# Reworking a minibinder against a Dyadobacter protein

The target was a type 1 periplasmic binding fold superfamily protein from Dyadobacter.

Target sequence: MRNNKKIALLLFLAAAPLFMQCKDSGEELEPDEENELITTVTLHFTDEASGTTSTFLFQDKDGTGGNDASQFDTIRLAPNSSYTLELEFLDESKNPTDDITGEILEEAVDHLVLITPNPSTALTYHYSDEDSNGLPLGLSGHVNTASAVSGKLKVQLRHQPGTKDGTSTPGTDDVNIDFPLIIE

Starting minibinder: QQRPPSRLRQMFEQWREENGKDDEDLGPSSYLSSPLFKEFLKAVLARGRERLAERRRRRRARRRRRRRRRR

In silico complex, binder last:
Amino acid sequence: MRNNKKIALLLFLAAAPLFMQCKDSGEELEPDEENELITTVTLHFTDEASGTTSTFLFQDKDGTGGNDASQFDTIRLAPNSSYTLELEFLDESKNPTDDITGEILEEAVDHLVLITPNPSTALTYHYSDEDSNGLPLGLSGHVNTASAVSGKLKVQLRHQPGTKDGTSTPGTDDVNIDFPLIIE
Amino acid sequence: QQRPPSRLRQMFEQWREENGKDDEDLGPSSYLSSPLFKEFLKAVLARGRERLAERRRRRRARRRRRRRRRR
Repeated sequence: MRNNKKIALLLFLAAAPLFMQCKDSGEELEPDEENELITTVTLHFTDEASGTTSTFLFQDKDGTGGNDASQFDTIRLAPNSSYTLELEFLDESKNPTDDITGEILEEAVDHLVLITPNPSTALTYHYSDEDSNGLPLGLSGHVNTASAVSGKLKVQLRHQPGTKDGTSTPGTDDVNIDFPLIIE
Repeated sequence: QQRPPSRLRQMFEQWREENGKDDEDLGPSSYLSSPLFKEFLKAVLARGRERLAERRRRRRARRRRRRRRRR
């Protein structure tokens, strides 16, 4: 049996996997330079009547999963009360720690914070900050709690480069955390 | 016990010191409601727009150089 044509075919098949390994890996590993890694989200609620601040934290050491958080606080607020809310965002996977809060403020025209209670009647959130186009940002705001309830408070950071219009729809989530919420 | 101030508070106090406004009375309400805090936000947002515009110019320059190399 003459195998001249089969030998040439085998050489082509053996070469293909090597080219696939070298070329495709580089493009799949290139990070999106517009997305920030955020490992730590801190909420500061200040009771407007007493001036007392309560601080709640989400921290994820590996920076990728909500279910594997190294710290995940329950938000505990008083009913029928008024608070200011301030948010902080950090990347603690870096040394030194990266201050994402300052970067969000500098790039406010591309970012929107969303605060969504479940049940929707648990509290209201009112923005107290705006970007340079007059659209809401959400690094600070006011919260009014209603009656006692157990639920969740969703915190989202939307990245909306070139598409921000004041609504939740454009862009992608850099943060999406459902904090346990107890109003009592 | 002392609690660390928020990042926004730290940035605001640093800006006040840099601009000679650290002795100004913020009033009885939350510092977030003060006219001076609104002035701080305007300054930071204006600086941020300038830095973002510079990044966009640098990205365009890199893309033009890459196109010229391919030709």

Every structure and change in binding described here was computed, not measured.

## The binder's two helices

Round 1 made p.Leu8Ile, a variant predicted to bind less tightly than the starting design. In the binder's first helix, Leu8 had rested against target Leu139, whereas isoleucine met target Thr101. Branching closer to the backbone probably suited this spot less well, and a new salt bridge from binder Arg56 to target Asp110 did not compensate.

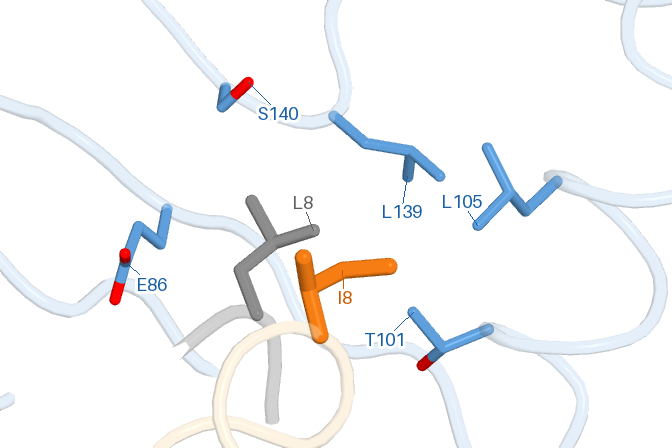
The p.Leu8Ile site, with the old side chain gray, the new one orange and target residues, including Thr101 and Leu139, blue. The close-ups each come from a single predicted structure, whose polar contacts are dashed; some don't hold up in repeat predictions, and the text doesn't count them.

In round 2, following p.Leu8Ile/p.Arg56Met, predicted affinity decreased sharply against the starting design, still the current lead. Ile8 again traded target Leu139 for Thr101, and Met56, in the second helix, gave up a faint contact with target Asp110. The binder shifted, and its Arg49 lost hydrogen bonds to target Ser132 and Asn133, which may have deepened the loss.

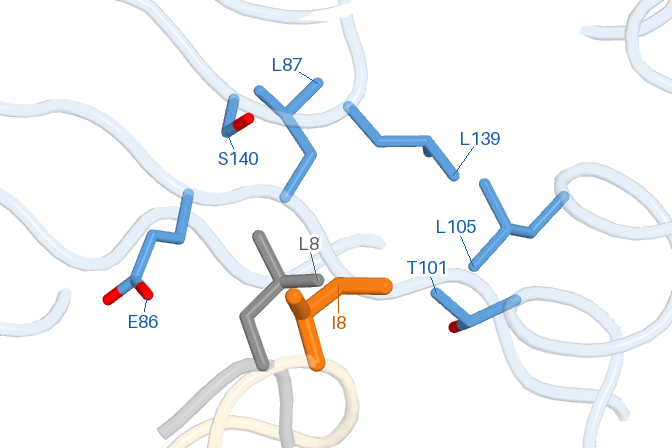
The p.Leu8Ile site among target Thr101, Leu105 and Leu139.

When round 3 put p.Arg7Tyr/p.Phe40Gln/p.Leu52Met into the binder, modelled affinity fell steeply. Arg7 had lain against target Glu88 and Thr101 and paired with Asp99, while binder Phe40 and Leu52 had only grazed the target. Losing the charge pair was a plausible cause, but the variant could not be placed reliably, and no replacement could be singled out.

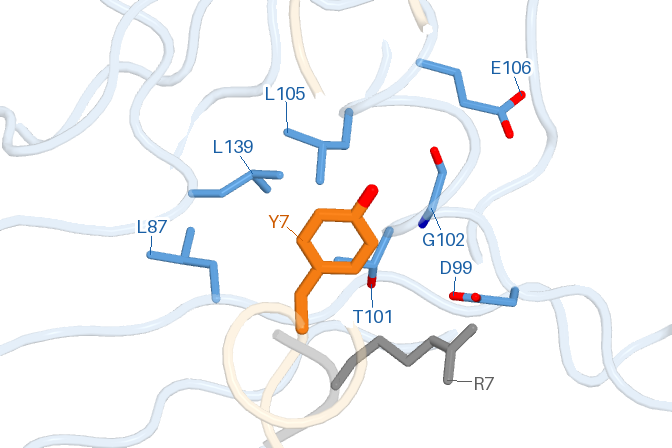
The p.Arg7Tyr site, overlaid on the earlier pose, near target Asp99 and Thr101.

Round 4's p.Arg51Lys change seemed to do nothing to predicted binding, and was not kept. Although the binder moved, lysine preserved the second helix's salt bridge to target Glu106, suggesting that either positive side chain could serve.

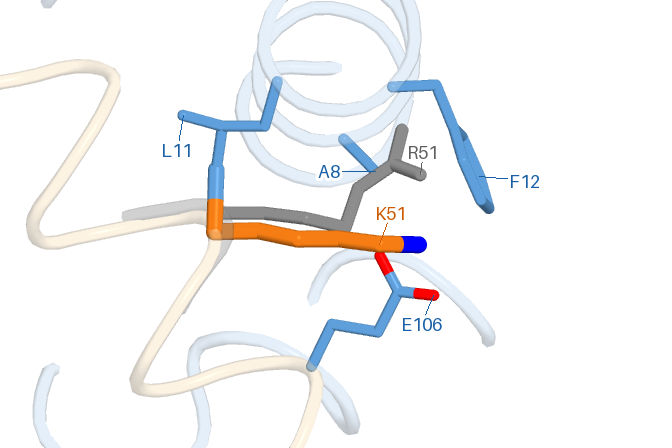
The p.Arg51Lys site near target Glu106 and Phe12, with the old binder overlaid on the new pose.

The p.Arg7Ala/p.Tyr31Trp variant of round 5 was expected to bind less tightly than the current lead. Ala7 kept the backbone hydrogen bond to target Glu88 but lost the salt bridge to Asp99. In the binder's loop, Trp31 still touched target Glu86, but without tyrosine's hydrogen bond. Either missing polar interaction could have mattered.

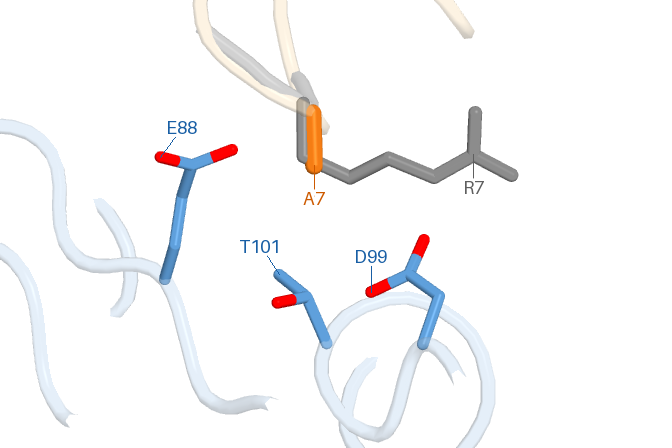
The p.Arg7Ala site beside target Glu88, Asp99 and Thr101.

Following p.Val44Ala/p.Leu52Ile in round 6, computed affinity increased, making this the current lead. On the second helix, Ala44 still met target Leu105, while position 52 exchanged a light touch on target Val109 and Asp110 for one on Glu106. The binder resettled, bringing its loop residue Pro28 against target Thr46 and Gly51, and its Ser29 against Thr46. The smaller alanine may have allowed this, though neither replacement was tested alone.

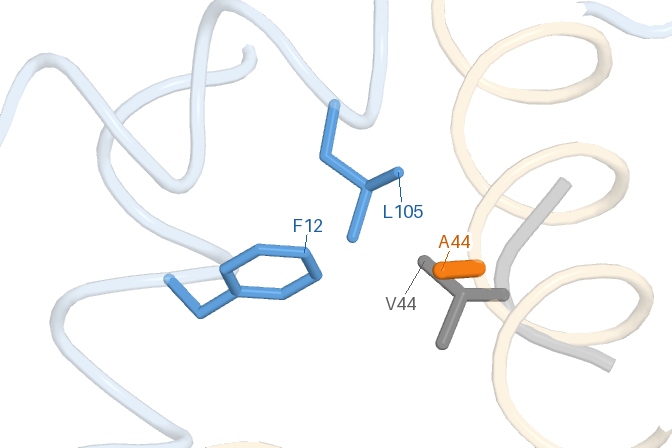
The p.Val44Ala site near target Leu105 and Phe12, with the old binder overlaid on the new pose.

## In and around the binder's loops

When p.Pro5Gly/p.Glu17Tyr went into the binder in round 7, predicted affinity fell. Neither position 5, in the opening loop, nor 17, in the first helix, had a steady target contact before or after. Yet the binder moved, and its Pro28 and Ser29 lost their new contacts, so the effect was probably indirect.

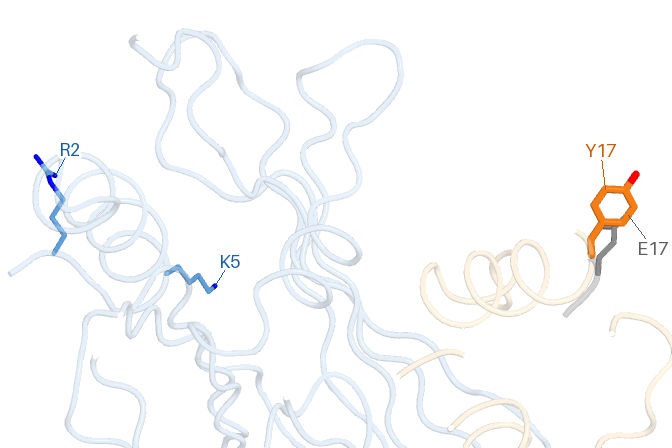
The p.Glu17Tyr site with target Arg2 and Lys5.

Round 8's p.Lys21Leu change appeared to leave modelled binding unchanged, and the current lead stayed. Despite a shift in pose, this loop position made no lasting target contact with either side chain.

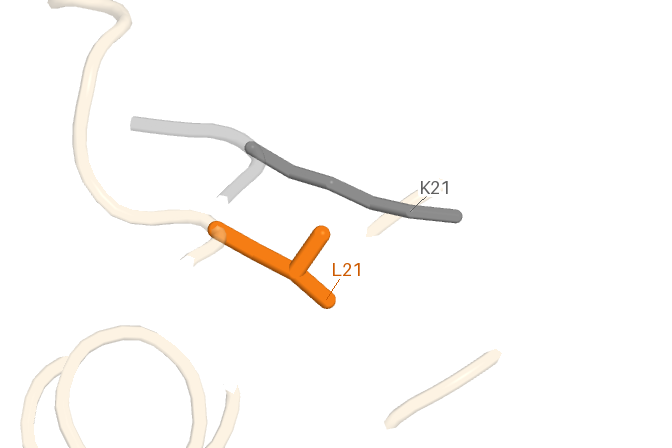
The p.Lys21Leu site, with no target residue close enough to draw.

Round 9's p.Pro28Thr variant was predicted to bind less tightly than the current lead. Proline had nestled against target Thr46 and Gly51, but threonine found no stable partner, and binder Ser29 came away from target Thr46 and Thr84. Proline's rigid ring may have held the loop against the target's strands.

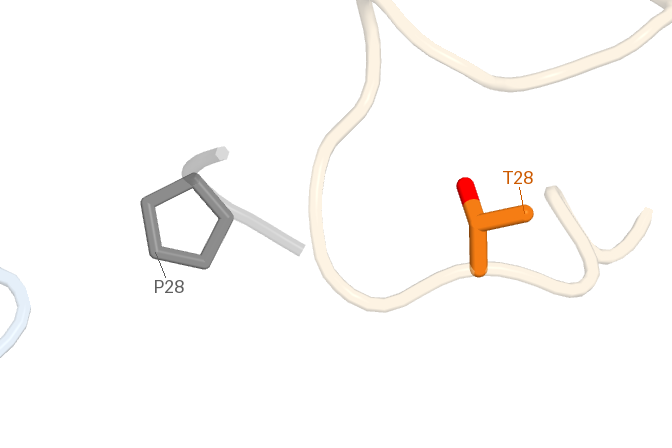
The p.Pro28Thr site, with the old binder overlaid on the new pose and no target residue close enough to draw.

## The second helix and the target's acidic loops

Following p.Leu45Val/p.Arg49Pro in round 10, predicted affinity decreased relative to the current lead. Val45 still met target Asp131 and added Ser132, but Pro49 lost arginine's hydrogen bond to that serine. The binder's loop also left target Thr46 and Gly51. Proline may have distorted the helix, though its effect could not be separated from valine's.

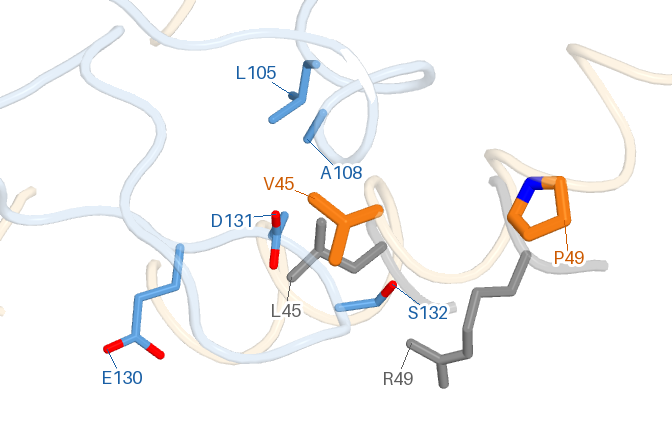
The p.Leu45Val/p.Arg49Pro sites near target Asp131 and Ser132.

When round 11 put p.Leu45Gln into the binder, modelled affinity rose, and the variant became the current lead. Leucine had simply leaned on target Asp131. Glutamine kept that contact, reached target Leu105 and Ala108, and hydrogen-bonded to the backbone of Glu130 and Ser132. Its amide probably suited this polar loop better than a hydrocarbon, outweighing binder Pro28's lost contact with target Thr46.

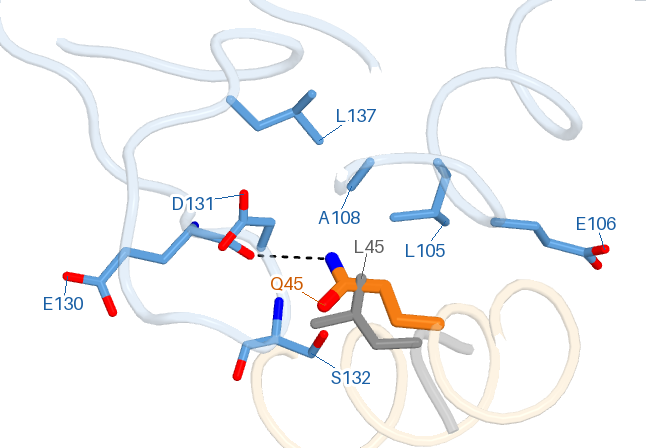
The p.Leu45Gln site beside target Glu130, Asp131 and Ser132.

Round 12's p.Ile52Lys change seemed to make no difference to predicted affinity, and was set aside. Isoleucine had lain against target Glu107, whereas lysine paired with Asp110. Binder Arg51 meanwhile lost its salt bridge to target Glu107, so gain and loss may have cancelled.

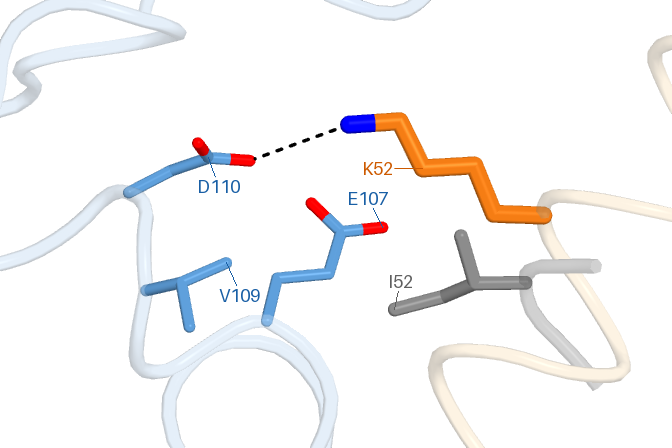
The p.Ile52Lys site with target Glu107, Val109 and Asp110.

The p.Arg51Phe variant of round 13 was expected to bind far less tightly than the current lead. Arginine had formed salt bridges with target Glu106 and Glu107, but phenylalanine only brushed Glu106. The binder shifted, losing its Arg47 bridge to that glutamate and some loop contacts. Given that lysine had been tolerated earlier, position 51 appeared to need positive charge.

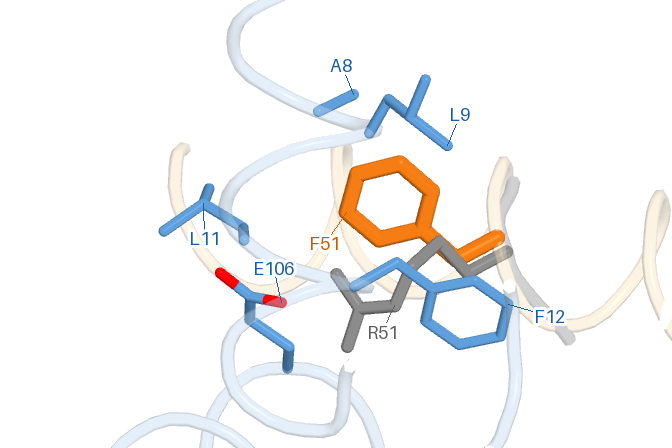
The p.Arg51Phe site near target Glu106 and Phe12, with the old binder overlaid on the new pose.

## From the binder's tail back along the interface

Following p.Arg66Pro/p.Arg67Pro in round 14, computed affinity was maintained, and the current lead stayed. Arg66 had only skimmed target Gln21 and Cys22, and neither binder Arg67 nor the prolines made steady contact. The far end of the second helix apparently contributed little.

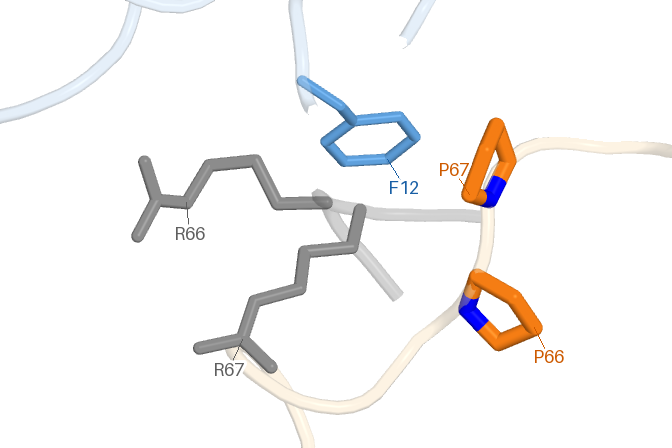
The p.Arg66Pro/p.Arg67Pro sites with target Phe12, and the old binder overlaid on the new pose.

When round 15 introduced p.Met11Leu/p.Phe37Tyr/p.Leu41Arg, predicted affinity rose, and all three replacements joined the current lead. On the second helix, Arg41 kept leucine's contact with target Leu105 and also reached Asp129, plausibly a good setting for a long side chain with a positive tip. Binder Leu11 only grazed target Asp99 and Gly102, where methionine had sat against Gly102, and binder Tyr37 lost phenylalanine's faint touch on target Ser140. Arg41 offered the most visible explanation, but was never tested alone.

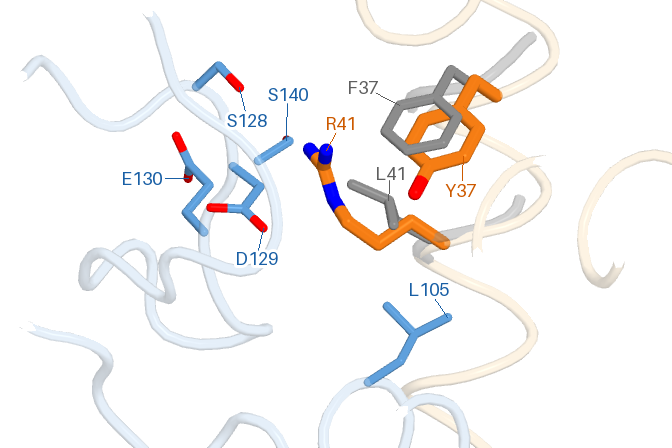
The p.Phe37Tyr/p.Leu41Arg sites with target Leu105, Asp129 and Ser140.

Round 16's p.Tyr31Lys/p.Arg62Val change seemed to hurt predicted binding. Tyr31 had lain against target Glu86 and hydrogen-bonded to it; lysine, despite its complementary charge, made no steady contact. Binder Ser29 also left target Thr46 and Thr84, and a new salt bridge from binder Arg9 to target Glu86 did not compensate. Since binder Arg62 had only brushed target Leu29, the tyrosine was the likelier, though unproven, loss.

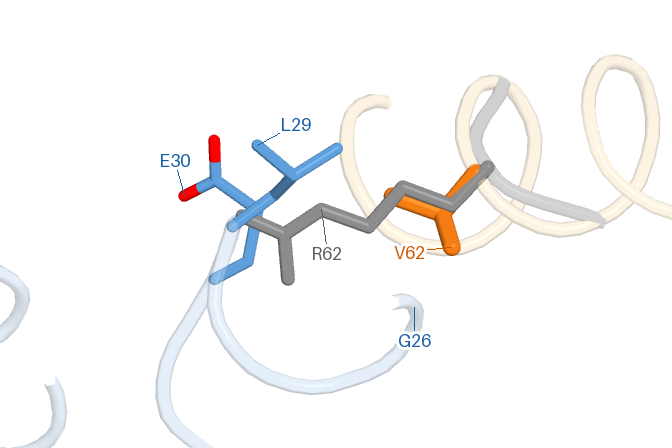
The p.Arg62Val site near target Gly26, Leu29 and Glu30, with the old binder overlaid on the new pose.

## The whole interface

The best design came from round 15, carried p.Met11Leu/p.Phe37Tyr/p.Leu41Arg/p.Val44Ala/p.Leu45Gln/p.Leu52Ile, and was predicted to bind far better than the start.

Final sequence: QQRPPSRLRQLFEQWREENGKDDEDLGPSSYLSSPLYKEFRKAAQARGRERIAERRRRRRARRRRRRRRRR

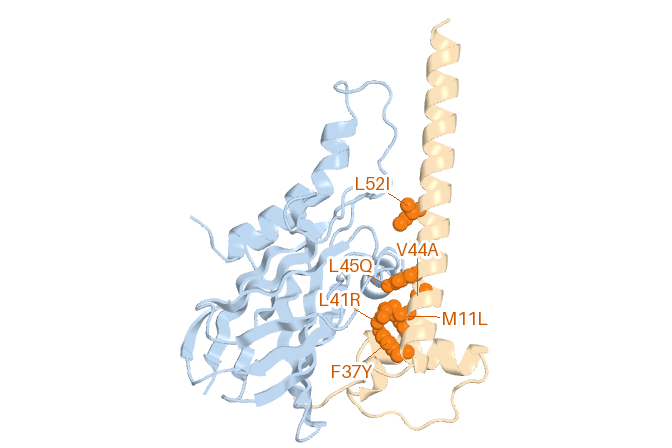
The final complex, with the target pale blue, the binder pale orange and side chains that differ from the start as orange spheres.

The predictions favored positive side chains facing the target's acids: binder Arg7 at target Asp99, and binder Arg47, Arg51 and Arg55 along target Glu106 and Glu107. Among hydrophobic contacts, they favored binder Leu8 against target Leu139, with binder Phe40, Arg41 and a small Ala44 gathered around target Leu105. They also favored well-placed hydrogen bond donors, with binder Tyr31 at target Glu86, and binder Gln45 and Arg49 at the target loop around Ser132.

The clearest things to avoid, by the same predictions, were isoleucine at binder position 8, threonine in place of Pro28 and an uncharged aromatic at 51. Replacing binder Arg7 or Tyr31, or putting proline at 49, was also disfavored, though only ever tried alongside other replacements.